# A minibinder against a Gigaspora margarita calmodulin-dependent protein kinase

A tyrosine stood out at this site on the calmodulin-dependent protein kinase of Gigaspora margarita, offering a 93-residue helical minibinder both packing and hydrogen bonds. Binding was never measured, and every structure and effect described here was computed.

Target sequence: MFNKELLSDVSNDNILRLLYHASIDLEDSEEINEIGCYYQNGIGIEKDEHKAFIHYLKSSEMGSSKGTFQVGYCYENGIDVKKDEAMAFTYYQKSANMGNSKGTFQVGYCFENGIGTKKDEQKAFIYYQQSAEMVSRVG

Starting binder: DDDDDDDDDENFEFLRRMKPALIRAAELVRERIEELEERGDLDEEDAEELERNKRFLFKLESLIAVANIPPKHIKKNPALRRLIRRFRRRVLQ

Modelled complex:
């Protein structure tokens, strides 16, 4: 729990316990991803690409296909991390496997252009088709 | 639902009022994390505490960030509106 020596009175200890329990199930991968977007674009708070990436990574670890896509985007464009096309492809593939249409499209783009993977126009076409089907079904 | 916008103002004001407590909690948790990281060679119990504190700090800092975002931007974001409503509910239980 908290370091009790830093909490010198009962009122502070009770407040910290309350905030711990109030925050423990405030984990929603979409909420965390959105906070990342505010950091990335500096909307109402100071722009901070590192905090943006950390939020996207946490969102991805929680199983968010949107967060997973955003991590791939960060690797592709060198946002908070060194550009790394192989990692970008890996995260886009993971996002696609989670059913994210943007991730699926980017996997197709990676295959078409040999980004982080060997060029393969046949696979590119398949992924573009899958992405289009996902968008049609979701609306 | 027509009532959501009225509740949003109360929920946001509640979060803003809680900001000093969130900041103080974040300071205390950050200090404990630094103490644990300076030791370097942690046993399993201390390593688990370090991870718990890092997750807690992440949540506190996220709430502080949301508390700093003007309400006009929050009102346009259903995910953040849900976050603020859930936070208030959990604190007030």
């Amino acid at each position: 729990m908290f370091n009790k020596e830093l909490l010198s009175d009962v009122s502070n200890d009770n407040i910290l316990r309350l905030l711990y329990h109030a925050s423990i199930d405030l984990e929603d991968s979409e909420e965390i991803n959105e906070i990342g977007c505010y950091y990335q674009n500096g909307i109402g708070i100071e722009k901070d690409e590192h905090k943006a990436f950390i939020h996207y990574l946490k969102s991805s670890e929680m199983g968010s296909s949107k967060g997973t896509f955003q991590v791939g985007y960060c690797y592709e464009n060198g946002i908070d991390v060194k550009k790394d096309e192989a990692m970008a492809f890996t995260y886009y593939q993971k996002s696609a496997n989670m059913g994210n249409s943007k991730g699926t499209f980017q996997v197709g783009y990676c295959f078409e252009n040999g980004i982080g993977t060997k060029k393969d126009e046949q696979k590119a076409f398949i992924y573009y088709q899958q992405s289009a089907e996902m968008v049609s079904r979701v609306g | 639902d027509d009532d959501d916008d009225d509740d949003d103002d109360e929920n946001f004001e509640f979060l803003r009022r809680m900001k000093p407590a969130l900041i103080r909690a974040a300071e205390l948790v950050r200090e404990r994390i630094e103490e644990l990281e300076e030791r370097g060679d942690l046993d399993e119990e201390d390593a688990e505490e370090l991870e718990r504190n890092k997750r807690f700090l992440f949540k506190l800092e996220s709430l502080i960030a949301v508390a700093n975002i003007p309400p006009k931007h929050i009102k346009k974001n259903p995910a953040l509106r849900r976050l603020i409503r859930r936070f208030r509910r959990r604190v007030l239980q």

That tyrosine, target Tyr38, lay near an acidic stretch, with a leucine-rich helix beyond. Each candidate carried substitutions in the binder and was compared with the incumbent, the best design so far.

## The acidic stretch and its flanks

The first candidate put valine in place of Lys59 and glutamate in place of Ser62, and was predicted to bind better. On helix 2, Val59 still touched target Ser23 but gave up lysine's salt bridge to Glu27. Glu62 kept the hydrogen bond to target His55 and added packing against Glu27, Ile35 and His55, perhaps outweighing the nearby like charge. Both substitutions were carried forward.

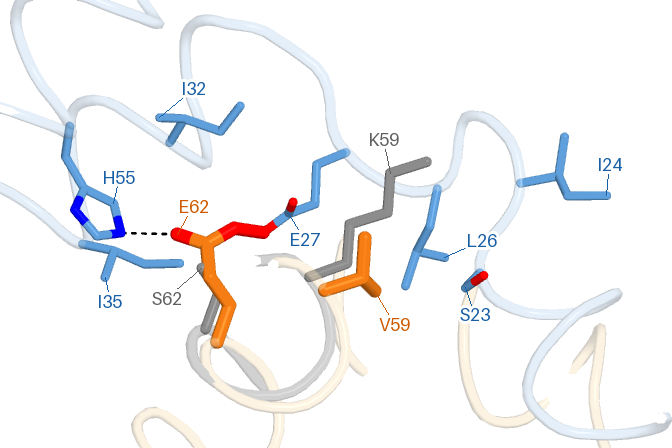
Valine in place of Lys59 and glutamate in place of Ser62, with old side chains gray, new ones orange, and target residues including Ser23, Glu27 and His55 blue. In every panel, a dashed line is a polar contact in that particular model; the description keeps to bonds found in a majority of the models.

With phenylalanine in place of Ala21 and histidine in place of Leu80, predicted affinity fell. Phe21 reached target Ile15, while His80 hydrogen-bonded to target Glu31 and Tyr38 but lost leucine's contacts with Glu34 and Ile35. The polar bonds may have been a poor exchange for that packing.

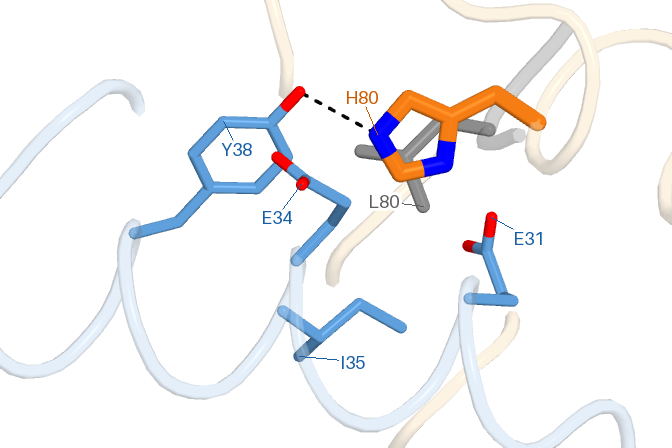
Histidine in place of Leu80, with target Glu31, Glu34, Ile35 and Tyr38.

Threonine in place of Asn77, together with phenylalanine in place of Leu83, was expected to enhance affinity. In a binder loop, Thr77 kept the hydrogen bond to target Tyr38 but not the one to Glu34. On helix 4, Phe83 met target Leu26, Glu27 and Glu31 as leucine had, possibly covering them more fully with its broad ring. This candidate became the incumbent.

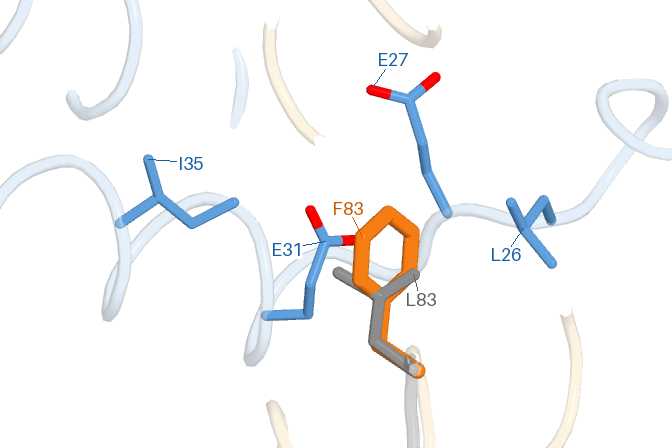
Phenylalanine in place of Leu83, beside target Leu26, Glu27, Glu31 and Ile35.

A candidate with threonine in place of Asn68 and leucine in place of Phe83 was predicted to bind far worse. Asn68 had only grazed target Gly44 and Ile45, and Thr68 made no lasting contact. Leu83 retained target Leu26 and Glu27 but lost Glu31. This suggested that the ring mattered, although the change at 68 may have contributed.

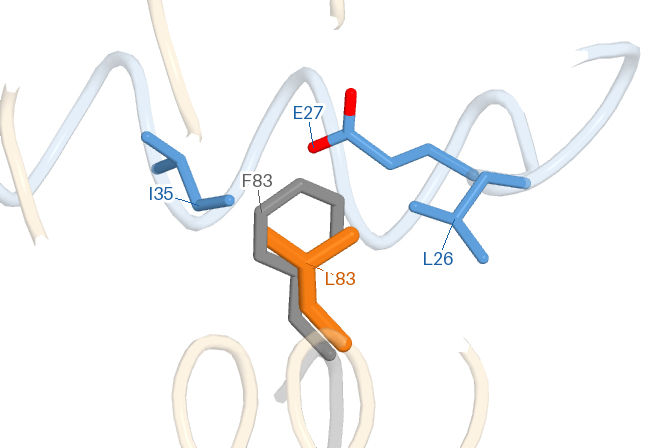
Leucine in place of Phe83 near target Leu26, Glu27 and Ile35, with the old binder laid onto the new pose.

Alanine in place of Val59 and glutamine in place of Leu92 were together expected to hurt. Ala59 still reached target Ser23 but no longer Glu27, and binder Phe58 and Glu62 also lost their packing on that glutamate. Neither residue at 92 engaged the target steadily, so lost bulk at 59 seemed the likelier cause.

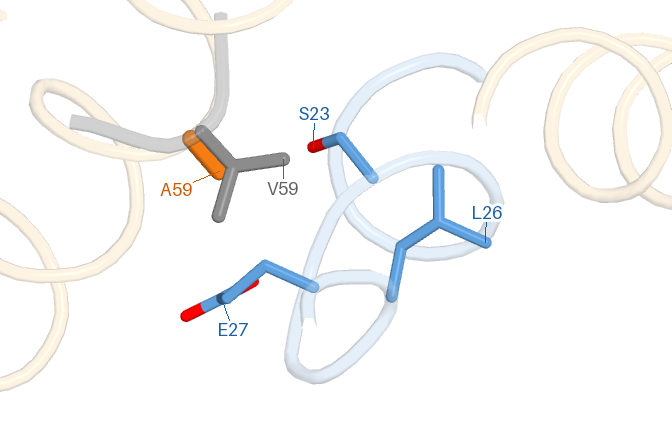
Alanine in place of Val59, with target Ser23, Leu26 and Glu27.

Alanine in place of Met18, paired with methionine in place of Phe58, was expected to reduce affinity greatly. Ala18 lost the contact with target Phe2 and only brushed Ile15. Binder Met58 stayed against target His55 and Lys58 but left Glu27. Shortening one side chain and replacing a rigid ring with a flexible chain probably loosened the fit.

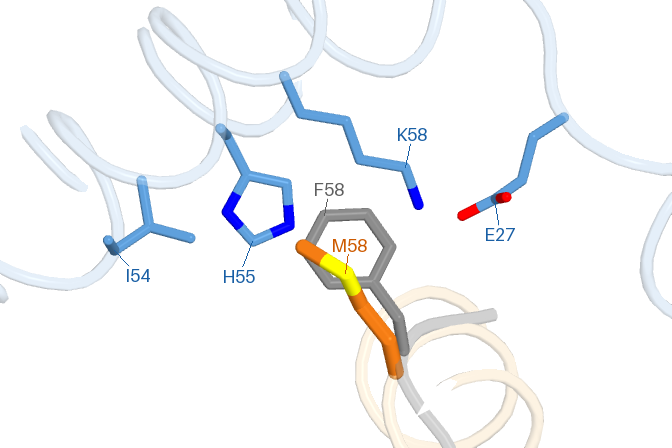
Methionine in place of binder Phe58, with target Glu27, Ile54, His55 and Lys58.

## Helix 4 and the loop around target Leu26

With leucine in place of Arg86 and tyrosine in place of Phe87, predicted affinity fell sharply. Arg86 had formed a salt bridge with target Asp28 and a hydrogen bond to the Leu26 backbone; leucine could supply neither and merely skimmed Asp25. Tyr87 kept target Leu19 and Ala22 but lost Leu26, perhaps because its hydroxyl suited this nonpolar patch poorly.

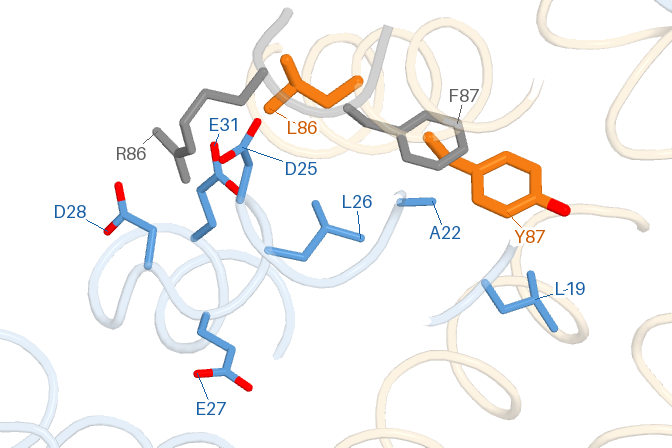
Leucine in place of Arg86 and tyrosine in place of Phe87, near target Leu19, Ala22, Leu26 and Asp28.

The next candidate, with isoleucine in place of Pro20 and asparagine in place of Phe83, was predicted to bind much worse. Binder position 20 had no stable target contact before or after. Asn83 hydrogen-bonded to target Glu31 and the Leu26 backbone but stopped packing against Glu27. A small polar group apparently could not stand in for the ring, though an indirect effect of replacing proline remained possible.

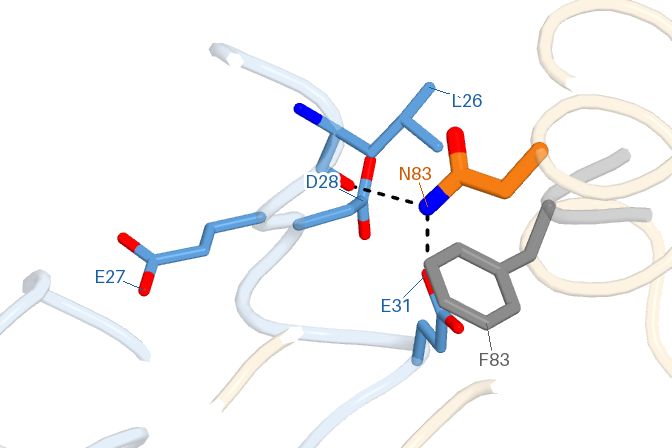
Asparagine in place of Phe83, among target Leu26, Glu27, Asp28 and Glu31.

## The face formed by helices 2 and 4

Leucine in place of Phe56 and glutamate in place of Leu80 were expected to hurt badly. Phe56 had spanned target Leu16, Leu19, Tyr20 and Ser23, while Leu80 had rested among target Glu31, Glu34, Ile35 and Tyr38. The candidate could not be placed reliably, so its contacts were unknown. Lost aromatic surface and repulsion between glutamates were both plausible causes.

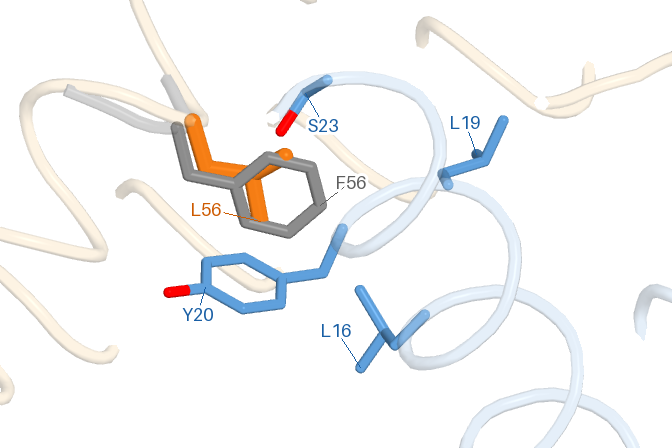
Leucine in place of Phe56, laid onto the earlier pose beside target Leu16, Leu19, Tyr20 and Ser23.

Tryptophan in place of Phe58, with asparagine in place of Ala65, was expected to reduce affinity. Trp58 kept target His55 and Lys58 but exchanged Glu27 for Ile32. Asn65 hydrogen-bonded to target Tyr39 and Lys51, where alanine had simply rested on the tyrosine. The binder shifted, suggesting that the larger side chains did not fit the previous arrangement.

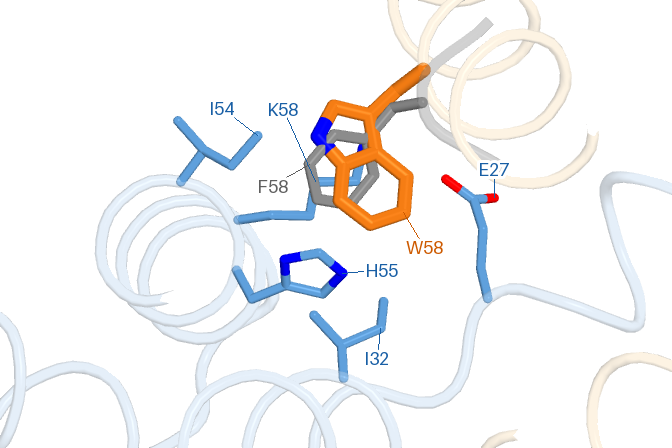
Tryptophan in place of binder Phe58, with target Glu27, Ile32, His55 and Lys58.

When glutamine went in place of Glu62 and lysine in place of Ala79, predicted affinity fell. Gln62 removed a like charge near target Glu27 and Glu31 but lost packing on Glu27 and His55, keeping only Ile35. Lys79 added contact with target Glu34, while binder Arg82 lost its salt bridge to target Glu30. The lost contacts seemingly outweighed the better match of charges.

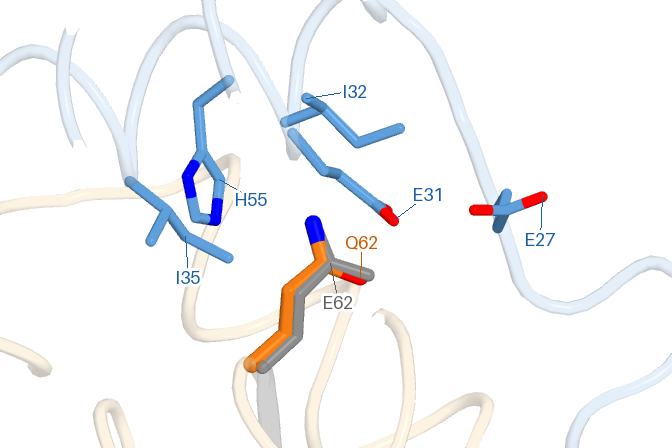
Glutamine in place of Glu62, near target Glu27, Glu31, Ile35 and His55.

A candidate carrying aspartate in place of Phe58 and arginine in place of Phe87 was predicted to bind far worse. No dependable pose emerged. Aspartate put a negative charge where a ring had lain against target Glu27, and arginine put a positive one where a ring had covered target Leu19, Ala22 and Leu26. Either could have disrupted the interface.

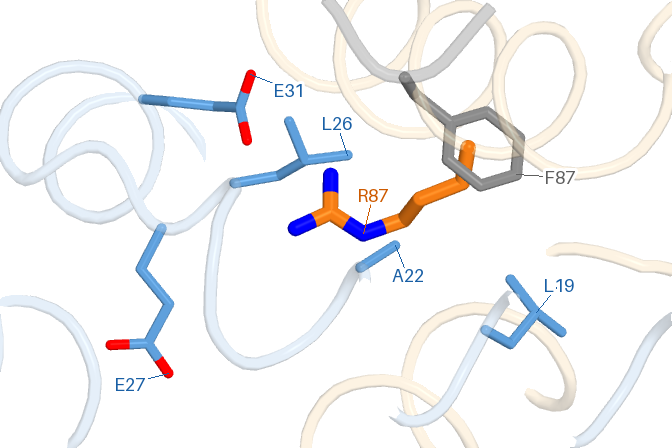
Arginine in place of Phe87, with target Leu19, Ala22 and Leu26.

## The target's leucine-rich helix and its surroundings

With phenylalanine in place of both Val29 and Leu63, predicted affinity fell steeply. Val29 had made only glancing contact with target Leu16, and Leu63 had sat against target Leu26. The rings may have crowded the interface or the binder's own core, but the pose was too uncertain to tell.

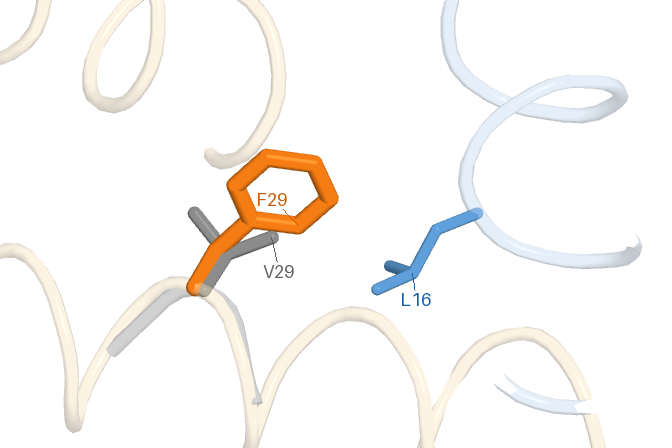
Phenylalanine in place of Val29, laid onto the earlier pose near target Leu16.

Aspartate in place of Ala21 and phenylalanine in place of Leu28 left predicted affinity about the same, and the incumbent stayed. Asp21 kept target Ile15 but lost Phe2, and Phe28 kept target Leu16 but lost Asn12. This part of helix 1 appeared fairly tolerant, unless the two effects cancelled.

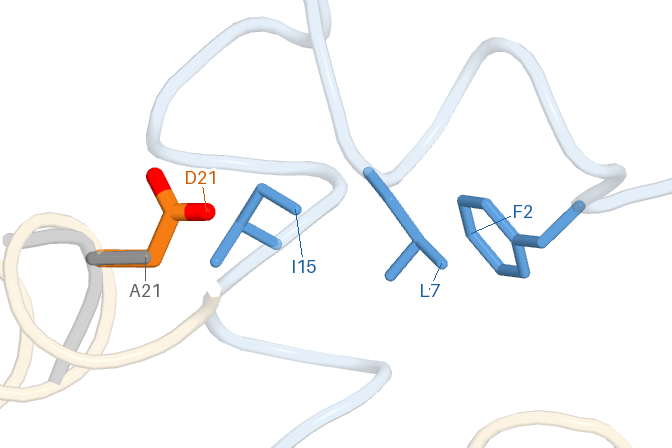
Aspartate in place of Ala21, with target Phe2, Leu7 and Ile15.

Histidine in place of Phe56, combined with phenylalanine in place of Val91, was expected to reduce affinity severely. His56 hydrogen-bonded to target Ser23 and the Leu18 backbone but left Leu16 and Tyr20. Phe91 spread from target Leu18 onto Asn14, Arg17 and Ala22. The binder moved and its Leu28 lost contact, so the new interactions probably came at the expense of the original fit.

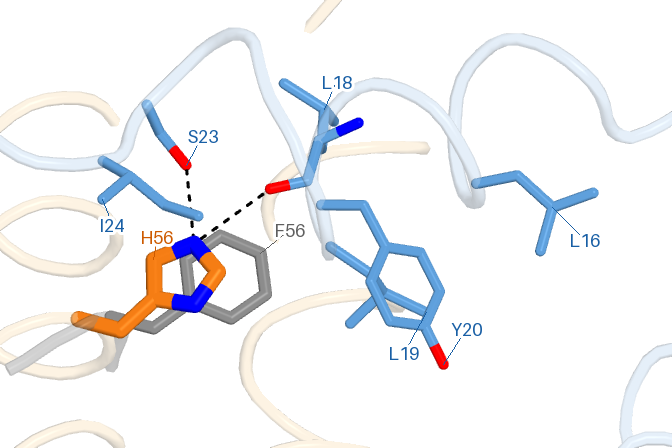
Histidine in place of Phe56, among target Leu16, Leu18, Leu19, Tyr20 and Ser23.

Phenylalanine in place of Leu80 and leucine in place of Phe87 gave a candidate predicted to bind much worse. In a shifted pose, Phe80 had no steady hold on the patch around target Ile35 and Tyr38, and Leu87 kept only target Leu19. Both positions remained hydrophobic, which suggested that shape mattered as well.

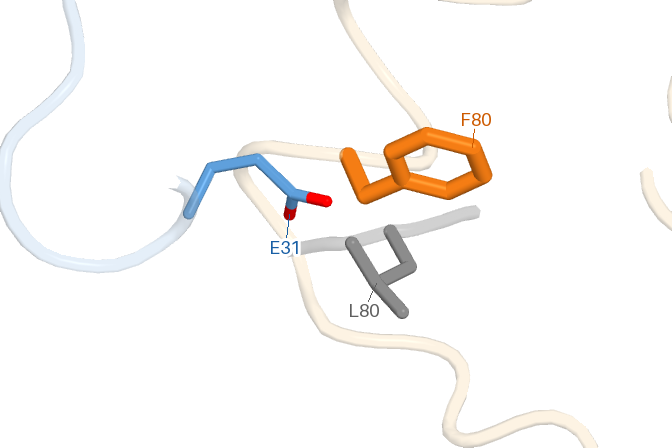
Phenylalanine in place of Leu80 near target Glu31, with the old binder laid onto the new pose.

## The whole interface

The best design was the third candidate, with valine in place of Lys59, glutamate in place of Ser62, threonine in place of Asn77 and phenylalanine in place of Leu83. It was predicted to bind far better than the start, with a confidently modelled interface.

Final binder: DDDDDDDDDENFEFLRRMKPALIRAAELVRERIEELEERGDLDEEDAEELERNKRFLFVLEELIAVANIPPKHIKKTPALRRFIRRFRRRVLQ

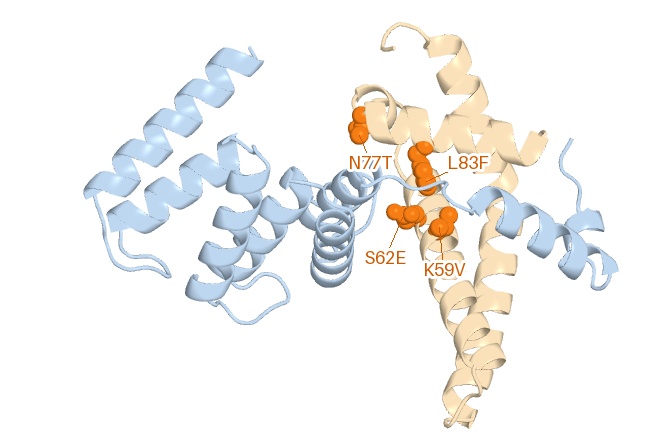
The final complex, with the target pale blue, the binder pale orange and the substituted side chains as orange spheres.

Because substitutions came in pairs, preferences at single positions remained inferences. The predictions favored phenylalanines at binder positions 56 and 87 over the patch around target Leu19, at 58 against target His55, and at 83 over target Leu26. They favored aliphatic side chains alongside these rings, namely binder Val59, Leu63 and Leu80, the last against target Ile35 and Tyr38.

Among polar residues, the predictions favored binder Arg86 bridging to target Asp28, binder Thr77 hydrogen-bonding to target Tyr38, and binder Glu62 despite its acidic neighbours. They argued against polar or charged replacements for the central rings or binder Leu80, and against resizing these packed side chains, even where new hydrogen bonds formed.